Substitutions in a minibinder against a YbaK/aminoacyl-tRNA synthetase-associated domain

The binder covers a surface of this YbaK/aminoacyl-tRNA synthetase-associated domain-containing protein that is made of strands, neighboring loops and parts of helices. Leucine, valine and phenylalanine side chains lie there among lysines, an arginine and several polar or acidic residues. All structures and binding changes described here come from calculation, and none has been measured.

Target sequence: MNTQDLYENNIKLLKSLNVQFKECTSEPVLSYETAEKVRKEFGLTGTESKSLFLKAKDGKYYMFVSVEGKRADFEKIKDKLGVKISVASQEELKSQTGCEPYCAIPFGYPKEITILIDPEIYNQQKFIFSPGPTEKTIEIAGKDVEIIFSALPNNKIRL

Starting binder, 65 residues: HPPATPETVRAFADYVAWLLEQAPMSDEDVDDLIENMYREHLSIYGDRPASDELRRRMRALKAAR

Backbone model:
Amino acid sequence: MNTQDLYENNIKLLKSLNVQFKECTSEPVLSYETAEKVRKEFGLTGTESKSLFLKAKDGKYYMFVSVEGKRADFEKIKDKLGVKISVASQEELKSQTGCEPYCAIPFGYPKEITILIDPEIYNQQKFIFSPGPTEKTIEIAGKDVEIIFSALPNNKIRL
Amino acid sequence: HPPATPETVRAFADYVAWLLEQAPMSDEDVDDLIENMYREHLSIYGDRPASDELRRRMRALKAAR
Repeated sequence: MNTQDLYENNIKLLKSLNVQFKECTSEPVLSYETAEKVRKEFGLTGTESKSLFLKAKDGKYYMFVSVEGKRADFEKIKDKLGVKISVASQEELKSQTGCEPYCAIPFGYPKEITILIDPEIYNQQKFIFSPGPTEKTIEIAGKDVEIIFSALPNNKIRL
Repeated sequence: HPPATPETVRAFADYVAWLLEQAPMSDEDVDDLIENMYREHLSIYGDRPASDELRRRMRALKAAR
């Protein structure tokens, strides 16, 4: 799986669910500074997603999905899972999900990856995320976030 | 191995700084992160002096939090 496959999975899902989306093409977004520039250039007013790829001591992989500006609570995640976790390597991110290094995405990767959902993602007026390729940014209405996540084949754990 | 540069070391260190800002972690969790990042950088670049420098920077970041 590569970023093109992730992109196709994202677009196919959005279209199959009849979710309206704004898709922007830009220079590669490899920093928060560039992400801010893209939001300003394209008039995006939504909340940026934040994803963190985690590995549990038992060998399972988790994608933590939240919003920019909210800190990840490792202790809460450990308590919820009942197992020690660590940040997965960038090589593991790419091999397990197809994401580019440092560019974890909220969905579109294989169903074997369990999603740890910060419910704050459901409280946004608009939601901004990457569909895989670093040159692409998508914005959707906040009301559609739960529709998307409910339809994913991945196991989901609400934090 | 691609060459390690000051830029590759800085990119890894910047990511660690970002993680420490985004996620409160215990000393043990941070030590695991540092070891994993060290090993990953060394695996990619094969450059022990550069990877040792990265480790020193990450340890400084841990101490400064």

At the start, the binder's first helix places Tyr15 against target Gln90 and Tyr102, and Leu19 against target Leu52 and Val87. The following loop lies along target Arg71, Ala72 and Phe74, and acidic residues of the second helix pair with target Lys78 and Lys84. Each candidate is one substitution in the running best, initially this design, and is compared with it.

The first candidate, L19M, is predicted to be strongly deleterious. Binder Leu19 packs against target Leu52 and Val87, whereas with methionine the complex cannot be modelled with confidence. Both side chains are hydrophobic, so the longer, more flexible shape may be the problem.

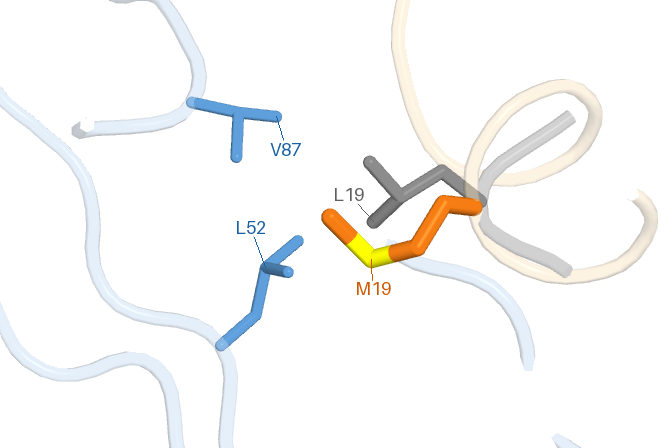
L19M beside target Leu52 and Val87, with the old side chain in gray, the new one in orange and target residues in blue. The close-ups each come from a single predicted structure, whose polar contacts are dashed; only those that persist from model to model count as bonds in the text.

E28S leaves predicted affinity about the same. Glu28, in the binder's second helix, forms a salt bridge with target Lys84, which serine hardly reaches. Binder Trp18 also loses its packing against target Tyr32. The bridge seems dispensable, perhaps because binder Asp32 pairs with the same lysine.

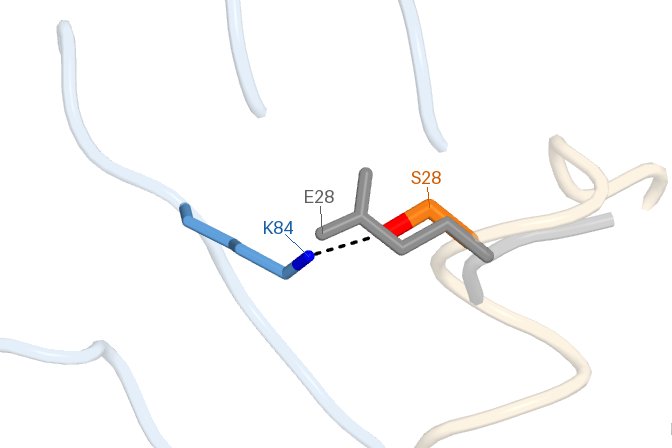
E28S shown with target Lys84.

With L19V, predicted affinity increases, and this candidate becomes the running best. Valine only grazes target Leu52 and Val87, where leucine packs against both, but binder Tyr15 now packs against Val87. A shorter side chain may let the helix settle better, which would also fit the methionine result.

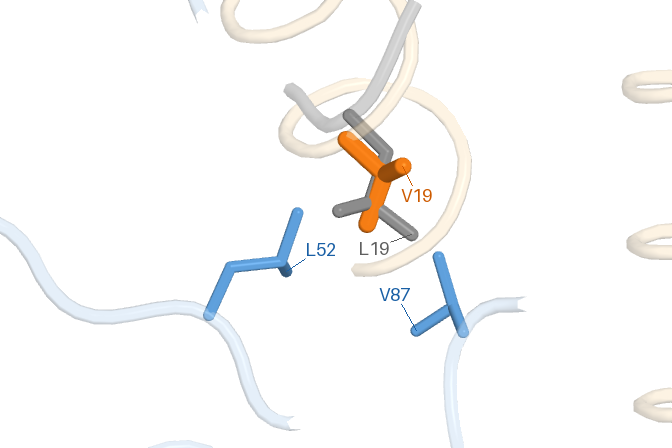
L19V shown with target Leu52 and Val87.

I44L is predicted to be neutral. Ile44, in the binder's second helix, rests against target Glu91, and leucine makes no lasting contact with the target. That packing apparently contributes little, and the running best keeps isoleucine.

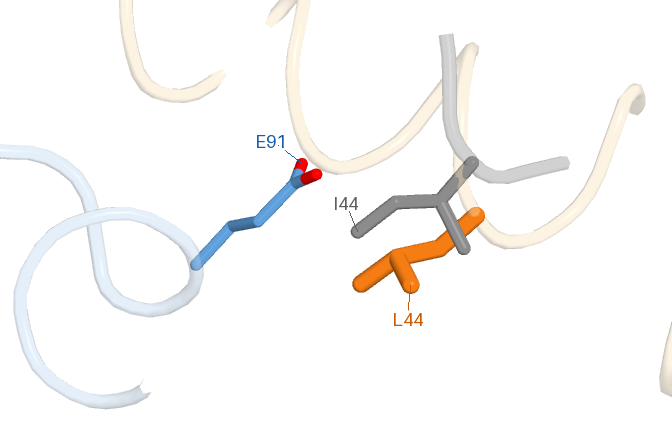
I44L shown with target Glu91.

For E28R, the predicted effect is strongly negative. The binder glutamate that pairs with target Lys84 becomes a long, positive side chain, and no reliable binding arrangement emerges. Since serine is tolerated here, repulsion or added bulk is a likelier cause than the missing salt bridge.

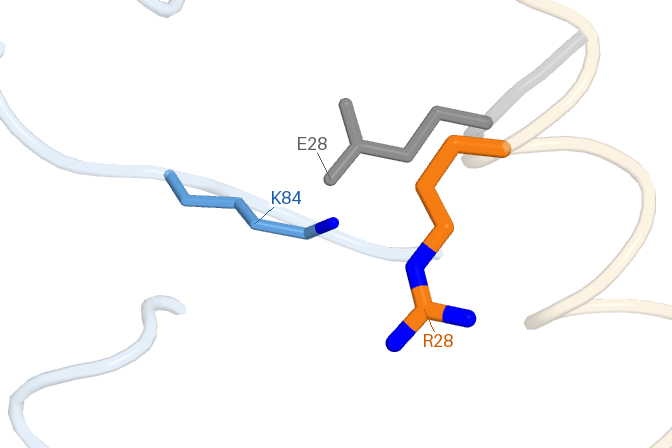
E28R shown with target Lys84.

P24I is strongly favored by the calculation and joins L19V in the running best. Pro24, in the binder's loop, packs against target Arg71. Isoleucine keeps that contact, adds packing against Asp73, and makes backbone-to-backbone hydrogen bonds with Ala72 and Phe74. The backbones of binder Leu20 and Ala23 also gain hydrogen bonds to Arg71. Binder Trp18 stops packing against target Lys50, and binder Asp29 is no longer close to the like charge of target Glu75.

Proline has no backbone NH to donate and restricts the shape of the chain, so replacing it plausibly lets the two backbones pair up. How much of the gain needs isoleucine in particular is untested.

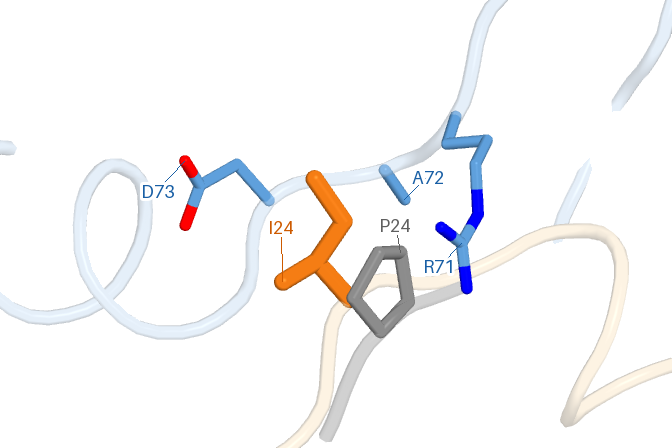
P24I shown with target Arg71, Ala72 and Asp73.

The calculation is indifferent to D32E, so Asp32 stays. Either acid at this position in the binder's second helix forms a salt bridge with target Lys84. With the longer glutamate, binder Glu28 loses its own bridge to that lysine, another hint that one acidic partner is enough.

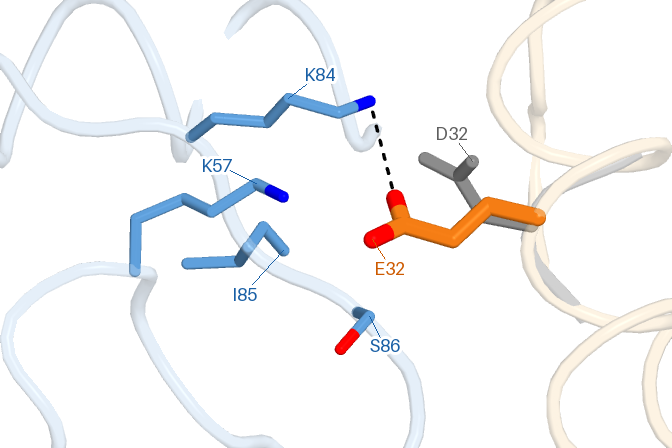
D32E shown with target Lys57, Lys84, Ile85 and Ser86.

S51A is predicted to be harmless but brings no gain. The position is in the binder's third helix, and neither serine nor alanine has a persistent contact with the target.

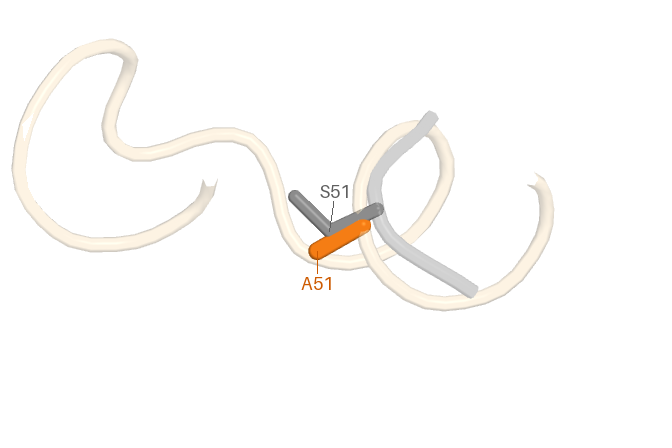
S51A, with no target residue near enough to draw.

Predicted affinity is also essentially unchanged by A17R. Although it belongs to the binder's first helix, this position does not steadily touch the target as alanine or as arginine. The large, charged side chain presumably has room in solvent.

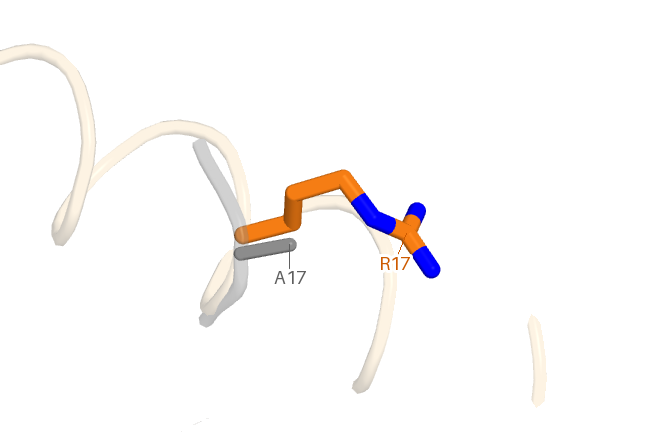
A17R, with no target residue close enough to appear.

E21W is predicted to be very harmful. Glu21, near the end of the binder's first helix, hydrogen-bonds to target Arg71 through its backbone, and the tryptophan variant yields no trustworthy model of the complex. Tryptophan has the same backbone groups, so the contacts do not explain the result. Lost charge or a disturbed helix end are possibilities.

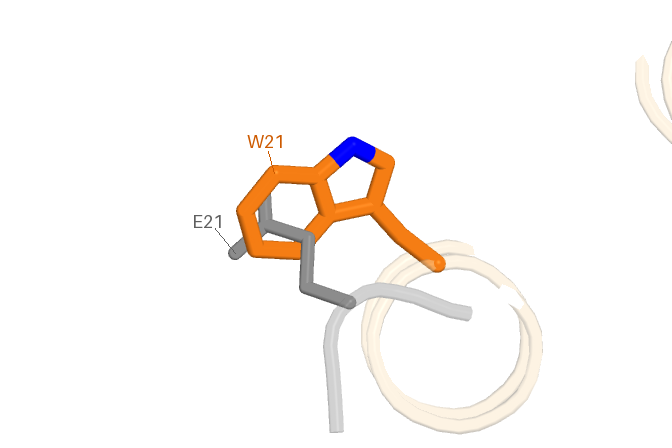
E21W laid onto the earlier design's pose, with no target residue near enough to draw.

A60E has a neutral predicted effect. This third-helix position of the binder makes no stable target contact before or after, and the substitution is not carried forward.

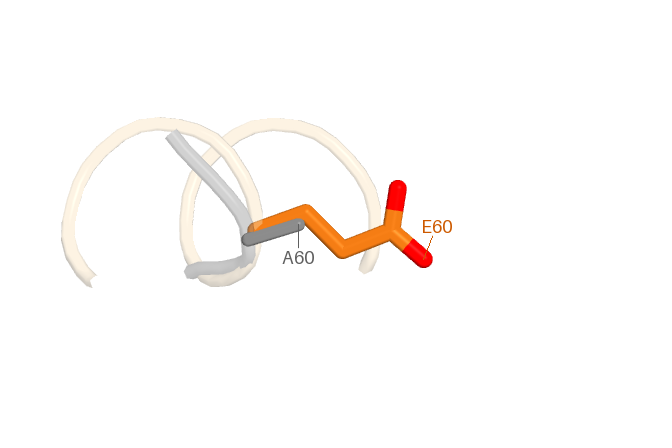
A60E, with no target residue close enough to show.

Predicted affinity decreases with A23G. Ala23, in the binder's loop, packs against target Ala72 and Phe74 while its backbone hydrogen-bonds to Arg71. Glycine keeps the hydrogen bond but loses the packing. The methyl group probably fills a useful space, and glycine may also loosen the loop.

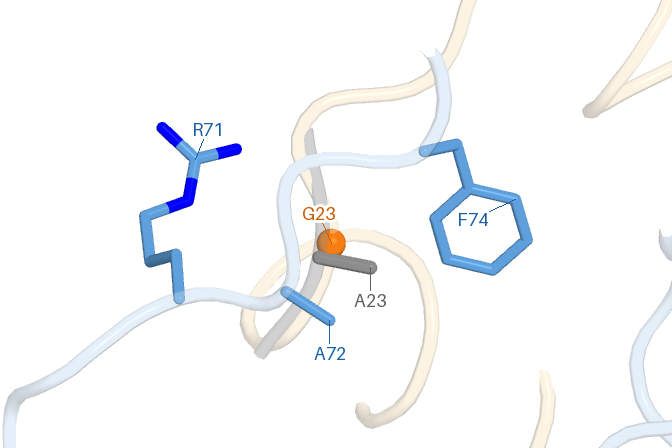
A23G shown with target Arg71, Ala72 and Phe74.

At the same position, A23E is heavily disfavored by the calculation. Glutamate keeps the backbone bond to target Arg71, forms a salt bridge with Lys50, packs against Leu52 and hydrogen-bonds to the backbone of Ala72. However, alanine's packing against Ala72 and Phe74 is gone, binder Leu20 and Glu21 lose their backbone bonds to Arg71, and binder Gln22 loses its hydrogen bond to Lys50. The new contacts appear to be poor compensation for disrupting the surrounding network.

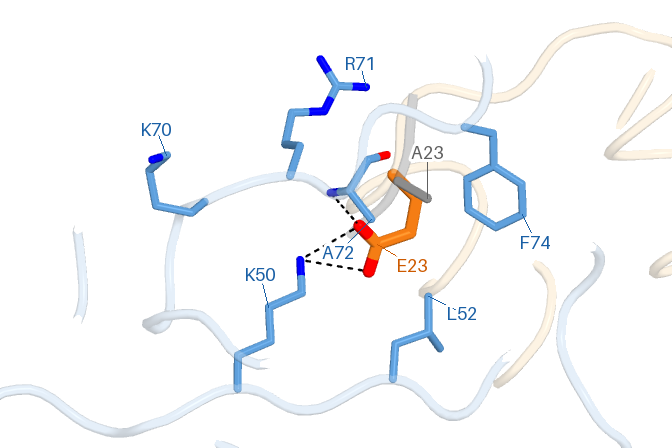
A23E shown with target Lys50, Leu52, Lys70, Arg71, Ala72 and Phe74.

A23T makes little difference to predicted affinity, and the running best keeps alanine. Threonine retains the backbone bond to target Arg71 and the packing against Phe74, though not against Ala72. Binder Trp18 gains a hydrogen bond to target Tyr32 and packing against Lys50. Together, these variants suggest that position 23 needs a small side chain able to touch Phe74.

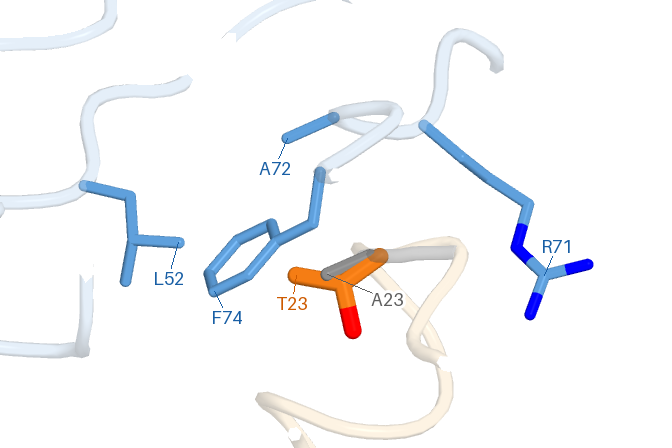
A23T shown with target Leu52, Arg71, Ala72 and Phe74.

The predicted effect of L33P is severely negative. Leu33, in the binder's second helix, packs against target Val87, and with proline the binder cannot be confidently placed. Proline removes leucine's hydrophobic reach and tends to break helices, and either could be responsible.

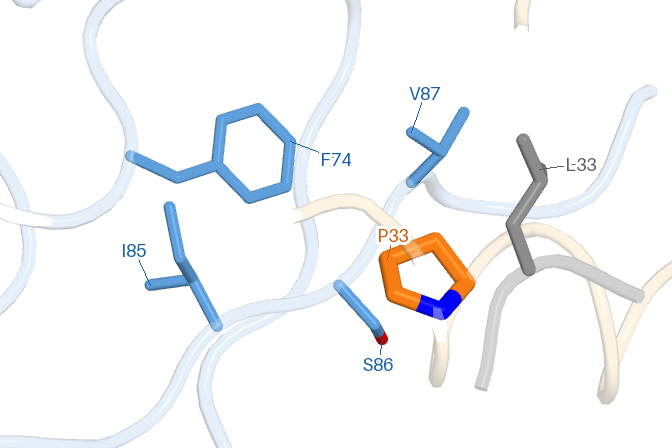
L33P laid onto the earlier design's pose, with target Phe74, Ile85, Ser86 and Val87.

L33T sharply decreases predicted affinity too. Threonine makes only marginal contact with target Val87, and the binder shifts on the target. Binder Tyr15 loses its packing against Val87, and binder Leu20 its backbone bond to Arg71. With both replacements faring badly, leucine's hydrophobic bulk, perhaps along with its preference for helices, seems to hold the arrangement together.

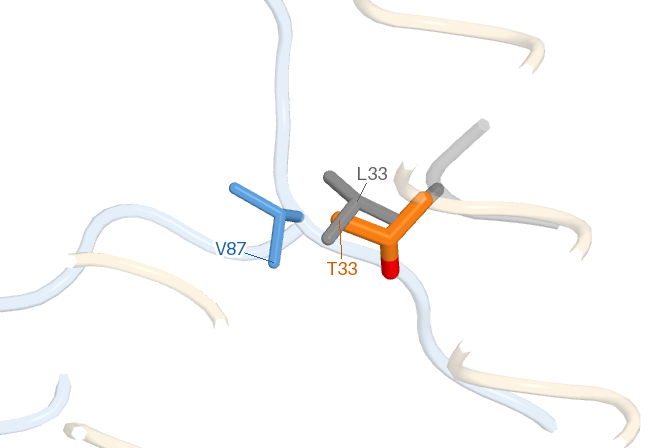
L33T shown with target Val87.

D29P is predicted to be highly deleterious. Asp29, in the binder's second helix, packs against target Phe74 and forms a salt bridge with Lys78, while the proline variant has no dependable bound model. Losing these contacts and distorting the helix are both plausible causes, and this candidate cannot separate them.

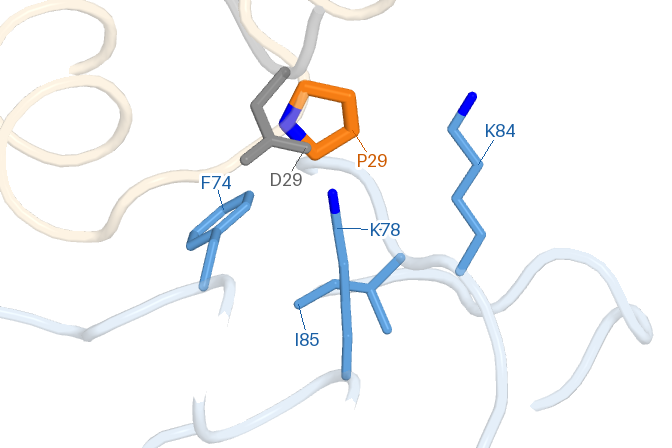
D29P laid onto the earlier design's pose, with target Phe74, Lys78, Lys84 and Ile85.

The best design overall carries L19V and P24I. Its interface is modelled with confidence, and its predicted binding is much better than that of the start.

Final binder: HPPATPETVRAFADYVAWVLEQAIMSDEDVDDLIENMYREHLSIYGDRPASDELRRRMRALKAAR

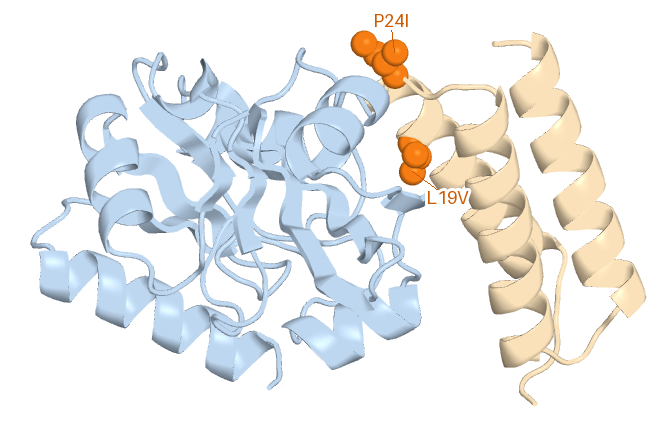
The whole final complex, with the target in pale blue, the binder in pale orange and the side chains that differ from the start as orange spheres.

For this target, the predictions favor a binder whose backbone at positions 20 to 24 hydrogen-bonds with target Arg71, Ala72 and Phe74. That goes with isoleucine in place of proline at binder position 24, and alanine or threonine at 23. Near target Leu52 and Val87, they favor compact valine at binder position 19 but a full leucine at 33. Binder Glu21 and Asp29 are best kept, though each is compared with only one drastic replacement. Binder Tyr15, Gln22, Met25 and Glu40 also contribute contacts but are never varied.

One acidic partner for target Lys84 appears sufficient, and the substitutions tried at binder positions 17, 44, 51 and 60 matter little. The predictions argue against methionine at 19, tryptophan at 21, glycine or glutamate at 23, arginine at 28, threonine at 33, and proline at 29 or 33 in the second helix.